Substitutions in a minibinder against the sulfur carrier protein ThiS

The target was ThiS from Methylophaga, a small protein that carries sulfur for thiamine biosynthesis.

Target sequence: MQAESIQPISLILNEQPVETTNFNLQVFLAEHSWTEGRFVVVINDNIIAKSAHPTYQLSAGDRIDVLSPISGG

The site centred on a hydrophobic patch of the target formed by strand residues V40, V42 and L67, together with I47 in a loop. It also took in charged residues, including E15, R38, D45 and D65, and the tail running from S68 to G72. The binder had 80 residues and began with its fourth strand hydrogen bonded to the backbone of that tail.

Starting binder sequence: GRIIIRYDDPAITRDIVDPLPWGYAKLRVESPNARPLFMFVNTSLPKKTITEDFVFDGRRYRFEFVIDNGDLTVNITRLQ

The two are predicted to dock like this:
């Protein structure tokens, strides 16, 4: 089976334009070194639970904020 | 609510506060040669003070988040 060319999508990550061929949120975050520690992901003003990261699919134009949670304790 | 970020270190040049659903807020703190520091806070908590230390652009800061039911004051003190 011949692999088809995958076109990158353009996203905004923490106010910076980026391109990616990694449309899975968890893989995308790992590409940008968010694999450890505590962080919160907000996409288009929707808070995305960490349990949803492995199945969340990114779309062109998504605005992604990766944030340090201030939660106490 | 009212959200204020206070800092006395001139290396911090800008702050931005963006409200999010359910009383959360995104906070952004900028320094000229570093990526912004992005934070996520629940401003709707009843009377709570949270202290966290961050390293930002090679400098260590203490952030004090004073939350009172929709109001938030953040006091940033350079430690190192």
């Amino acid at each position: 089976m011949q692999a088809e060319s995958i076109q990158p999508i353009s996203l905004i990550l923490n106010e910076q334009p980026v391109e990616t061929t990694n449309f899975n949120l968890q893989v995308f975050l790992a590409e940008h070194s968010w694999t450890e520690g505590r962080f919160v992901v907000v996409i288009n003003d929707n808070i995305i639970a960490k349990s949803a990261h492995p199945t969340y699919q990114l779309s062109a134009g998504d605005r992604i904020d990766v944030l340090s949670p201030i939660s106490g304790g | 609510g009212r959200i204020i970020i206070r800092y006395d270190d001139p290396a911090i040049t800008r702050d931005i506060v963006d409200p999010l659903p359910w009383g959360y807020a995104k906070l952004r703190v900028e320094s000229p040669n570093a990526r912004p520091l992005f934070m996520f806070v629940n401003t709707s908590l009843p009377k709570k003070t949270i202290t966290e230390d961050f390293v930002f652009d090679g400098r260590r800061y203490r952030f004090e988040f004073v939350i009172d039911n929709g109001d938030l004051t953040v006091n940033i003190t350079r430690l190192q």

All structures here were computed, as was every judgement that a substitution strengthened, weakened or maintained binding; nothing was measured. Each design was made from the best one so far, called the template, and compared with it.

Design 1. The first substitution was F to P at position 40, in the binder's fourth strand. The phenylalanine had rested on target V40, I47, L67 and P69, while its backbone formed hydrogen bonds with target S68 and I70. Proline was predicted to be harmful, and the starting design remained the template. The variant could not be placed reliably on the target, so its contacts were unknown. Proline lacks an amide hydrogen and fits poorly into strands, so it probably disrupted the backbone pairing.

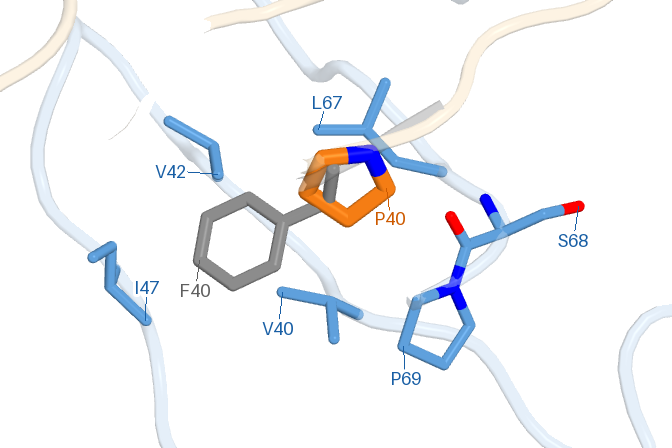
F to P at binder position 40, with the variant laid onto the template's pose, showing the old side chain in gray, the new one in orange and target V40, V42, I47, L67, S68 and P69 in blue. In every panel, a dashed line is a polar contact in that particular model; the text follows the consensus of the predictions, so the two can differ.

Design 2. The same phenylalanine, lying between the target's hydrophobic patch and its tail, was next changed from F to L at position 40. The calculation favored this design, which became the template. Leucine kept target V40 and L67 and the backbone hydrogen bonds, but gave up I47 and P69, and binder W22 also left target I47. Since the gain came despite lost contacts, a flexible aliphatic side chain may simply have fitted beside the paired backbones more easily than a rigid ring.

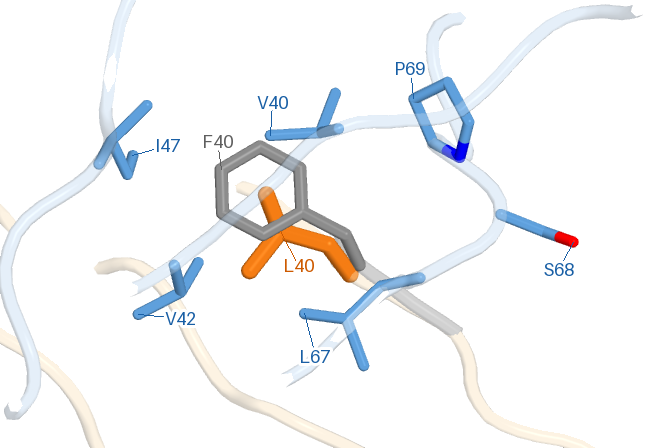
F to L at binder position 40, shown with target V40, V42, I47, L67, S68 and P69.

Design 3. K to V at position 26 replaced a third-strand lysine that had formed salt bridges with target E15 and D65 and lain against D65 and L67. The substitution was predicted to be very helpful and joined L40 in the template. The binder shifted on the target, and the valine settled on target V40 and I47. Binder D18 reached target I47, and binder W22 and Y24 met target R38. Meanwhile, binder Y24 left target I47, and binder L20 left target V42 and D45. Valine suits both strands and nonpolar surfaces, and it probably allowed a better seating of the whole sheet, worth more than the lysine's salt bridges.

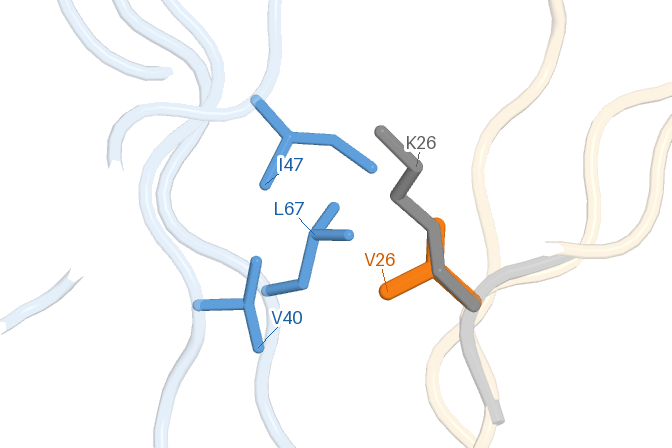
K to V at binder position 26, with the old binder laid onto the new pose beside target V40, I47 and L67.

Design 4. L to V at position 40 shortened a residue that, in the shifted pose, touched target F39, V40, L67, S68 and P69. This was disfavored by the calculation, so leucine stayed. Valine preserved the backbone hydrogen bond to target I70 but no longer reached F39 or S68, and binder F38 lost target L67. The shorter, beta-branched side chain apparently filled this space less well.

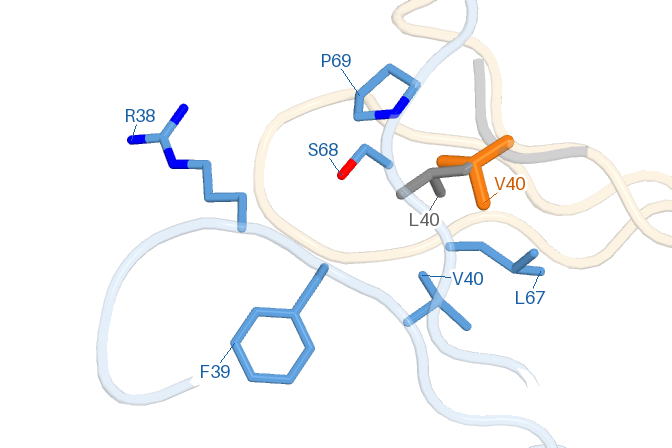
L to V at binder position 40, among target R38, F39, V40, L67, S68 and P69.

Design 5. F to Y at position 38 added a hydroxyl to a fourth-strand ring that now lay on target V42, D45 and L67. The addition was predicted to be harmless, with no advantage that would change the template. Tyrosine retained those neighbours and made a hydrogen bond to target D45. That bond may have done little more than repay the cost of taking both polar groups away from water.

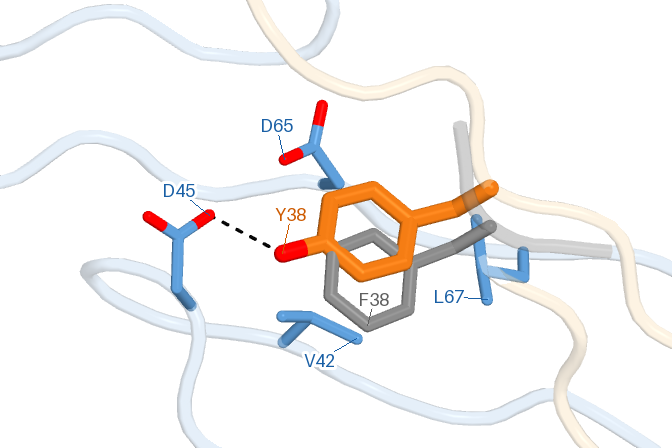
F to Y at binder position 38, with target V42, D45, D65 and L67.

Design 6. In the second strand, D to L at position 18 replaced an aspartate that had leaned on target I47. The calculation was indifferent, and aspartate was retained. Leucine only grazed I47, while binder R28 gained a hydrogen bond to the backbone of target D45. Presumably the leucine buried too little surface for its hydrophobicity to pay off.

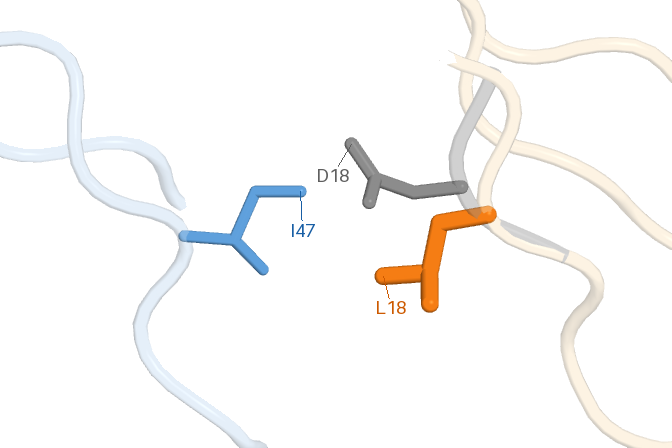
D to L at binder position 18, next to target I47.

Design 7. Y to H at position 24 put a smaller ring in the third strand, where tyrosine had contacted target R38 and P69. Histidine was predicted to be harmless but was not carried forward. It stayed against P69 and lost R38, and binder R28 again picked up a hydrogen bond to the backbone of target D45. A ring on the proline may have been sufficient, although the new bond could also have offset a small loss.

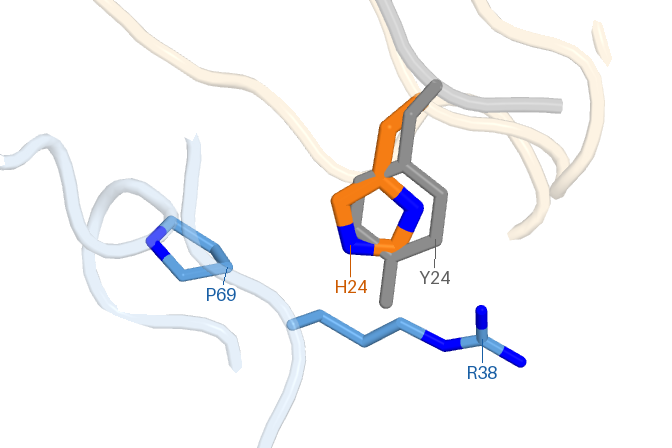
Y to H at binder position 24, with target R38 and P69.

Design 8. I to T at position 50 altered a fifth-strand residue that had supported target I70, S71 and G72. The calculation disfavored threonine, and the template kept isoleucine. The new side chain made only a glancing contact with target S71. Both residues are beta-branched, so the likely cause was the loss of nonpolar bulk against the target's tail.

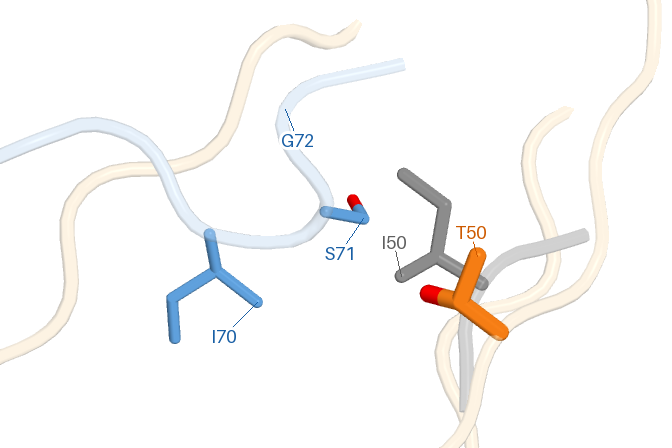
I to T at binder position 50, beside target I70, S71 and G72.

Design 9. W to D at position 22 exchanged a loop tryptophan that had lain against target R38. This was predicted to be helpful, giving a new template with D22, V26 and L40. The aspartate formed a salt bridge with R38, and elsewhere binder V41 came into contact with target I70. A carboxylate probably complemented the arginine better than the indole had, while also suiting a loop open to water.

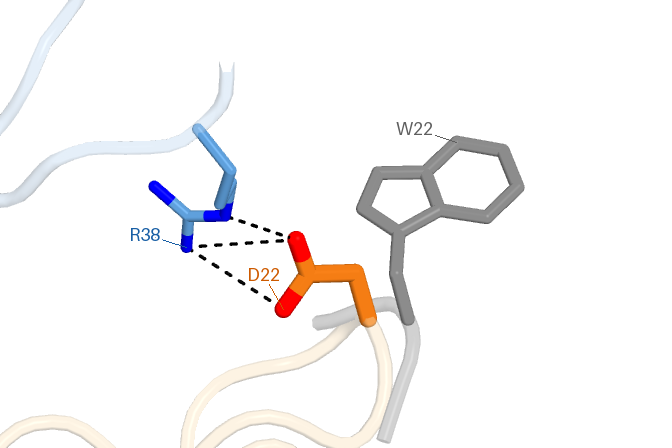
W to D at binder position 22, with target R38.

Design 10. L to V at position 20 trimmed a second-strand side chain that only brushed target R38 and V40. The substitution was predicted to be harmful and was dropped. Valine touched the same residues just as lightly, and the backbone of binder P21 gained a hydrogen bond to target R38. These contacts did not explain the result.

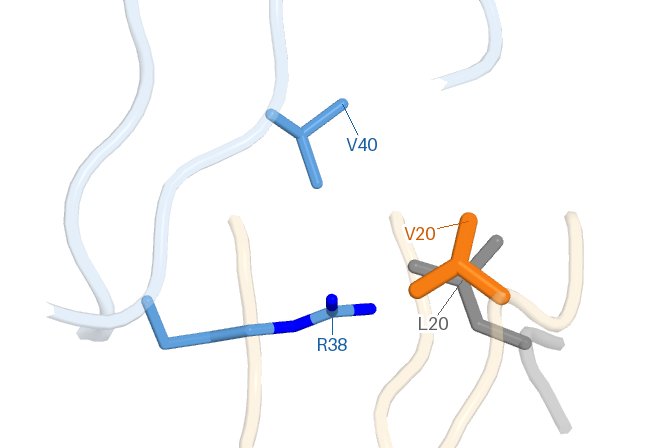
L to V at binder position 20, near target R38 and V40.

Design 11. G to D at position 1 changed the binder's N-terminal residue, which had no consistent contact with the target. The predicted effect was neutral, and glycine remained. Aspartate found no lasting partner either, so its charge was probably too remote from the site to matter.

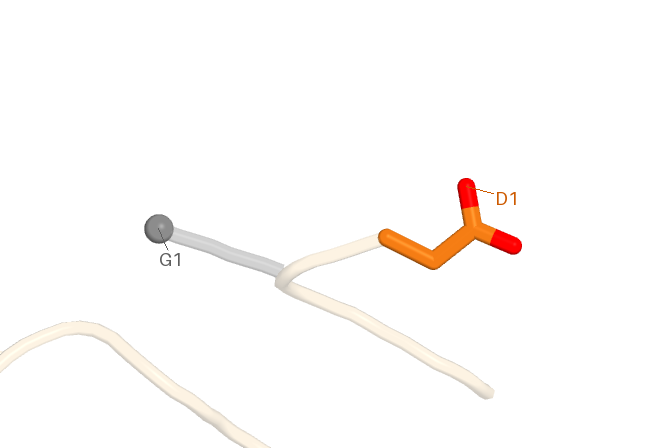
G to D at binder position 1, with the old binder laid onto the new pose and no target residue near enough to draw.

Design 12. Y to R at position 24 put a positive charge in place of the ring that touched target R38 and P69. Arginine was disfavored by the calculation and was not kept. It lay against target R38 and hydrogen bonded to its backbone, but brought like charges together and lost P69. Contacts also disappeared between binder V26 and target V40, binder L40 and target F39, and binder V41 and target I70. Both repulsion and the missing ring may have loosened the interface.

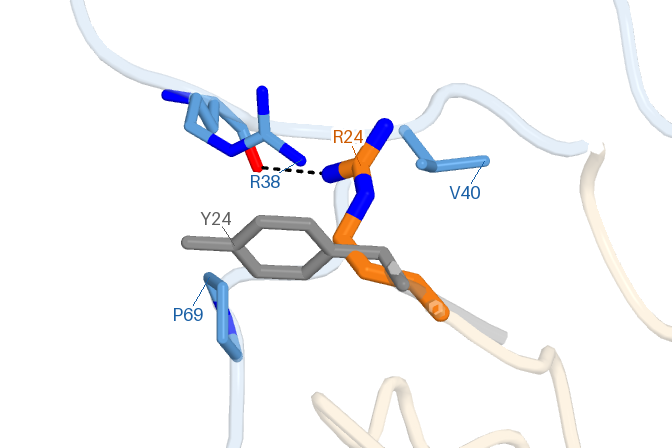
Y to R at binder position 24, with target R38, V40 and P69.

Design 13. F to W at position 38 enlarged the ring resting on target V42, D45 and L67. The larger residue was predicted to be harmless, leaving the template as it was. Tryptophan held the same contacts and extended to target I47. There seemed to be room for extra bulk here, but no net reward for it.

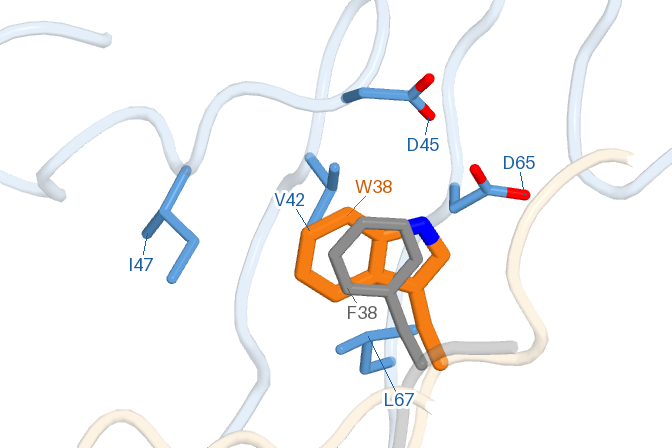
F to W at binder position 38, among target V42, D45, I47, D65 and L67.

Design 14. F to L at position 38 removed that same ring from target V42, D45 and L67. The calculation neither favored nor disfavored the design, and phenylalanine stayed. Leucine touched target V42, D65 and L67, while target D45 lost its salt bridge with binder R35 and its contact with binder P36. Every residue tried here covered target V42 and L67, which suggested that this nonpolar cover mattered more than aromaticity.

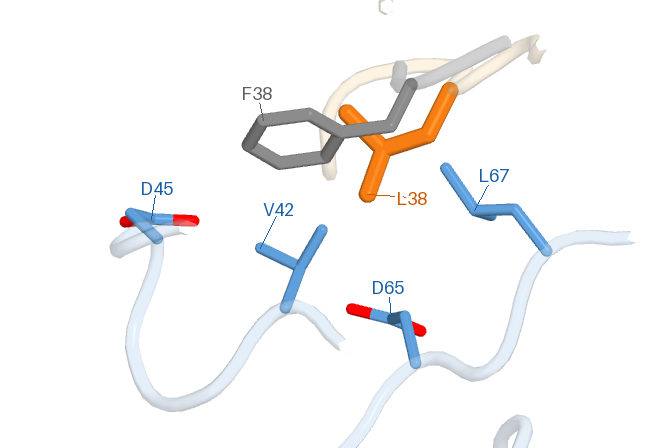
F to L at binder position 38, with target V42, D45, D65 and L67.

Design 15. E to D at position 30 shortened a third-strand side chain that had no regular partner on the target. It was predicted to be harmless and was not adopted. Aspartate likewise stayed clear of the target, and with the charge conserved, little was likely to change at the interface.

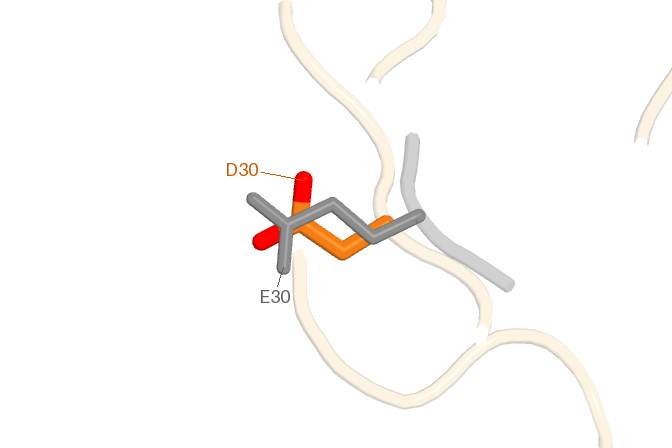
E to D at binder position 30, with no target residue close enough to be shown.

Design 16. Y to Q at position 24 placed a neutral amide where the ring had met target R38 and P69. The calculation strongly disfavored it, and tyrosine was retained. Glutamine touched and hydrogen bonded to R38 but lost P69. Binder M39 also left target I70, although binder E52 came against target G72 and hydrogen bonded to its backbone. Histidine had kept P69 and been tolerated, whereas arginine and glutamine both lost it, so a ring against this proline was probably worth more than the new hydrogen bonds.

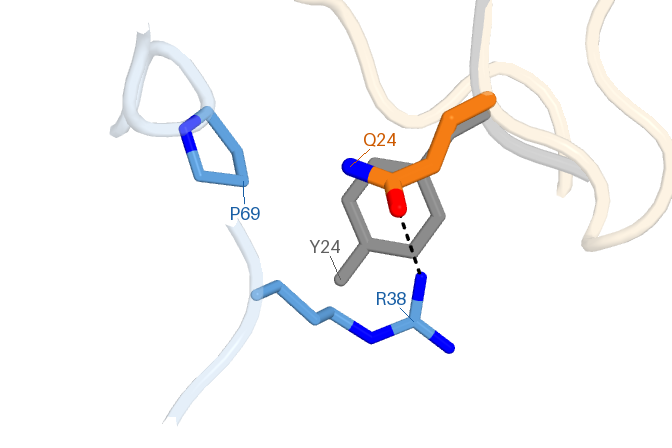
Y to Q at binder position 24, with target R38 and P69.

The best overall was design 9, which combined W to D at position 22, K to V at position 26 and F to L at position 40. The calculation favored it over the start by a wide margin, and its interface was modelled with confidence.

Final binder sequence: GRIIIRYDDPAITRDIVDPLPDGYAVLRVESPNARPLFMLVNTSLPKKTITEDFVFDGRRYRFEFVIDNGDLTVNITRLQ

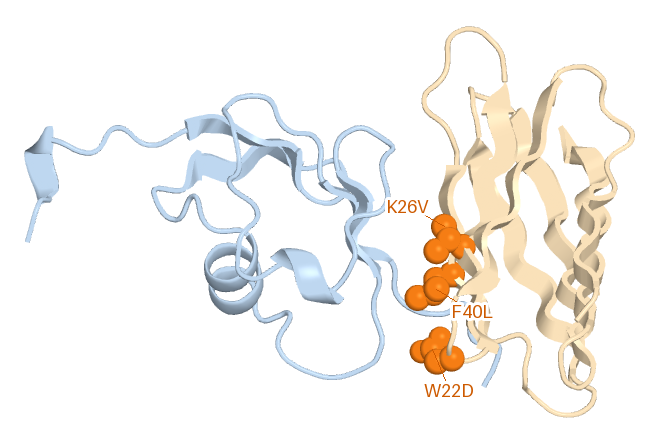
The whole final complex, with the target in pale blue, the binder in pale orange and the side chains that differ from the start as orange spheres.

Taken together, the predictions favored a binder that covered the target's hydrophobic patch and held its tail. At binder position 26, valine against target V40, I47 and L67 was much preferred to lysine. At position 40, leucine was preferred to phenylalanine or valine, with its backbone bonded to target I70. Position 50 called for a nonpolar side chain such as isoleucine, which surrounded target I70 together with binder M39, V41 and F65. Position 38 accepted each of the large hydrophobic or aromatic residues tried over target V42 and L67.

Around this core, the predictions favored an aspartate at binder position 22 facing target R38, a ring at position 24 against target P69 and, for unclear reasons, leucine over valine at position 20. The substitutions at positions 1, 18 and 30 made little predicted difference. The calculation argued against proline in the paired strand, against trimming binder L40 or I50, and against trading the ring at position 24 for a flexible polar or positively charged side chain, even one that added a hydrogen bond.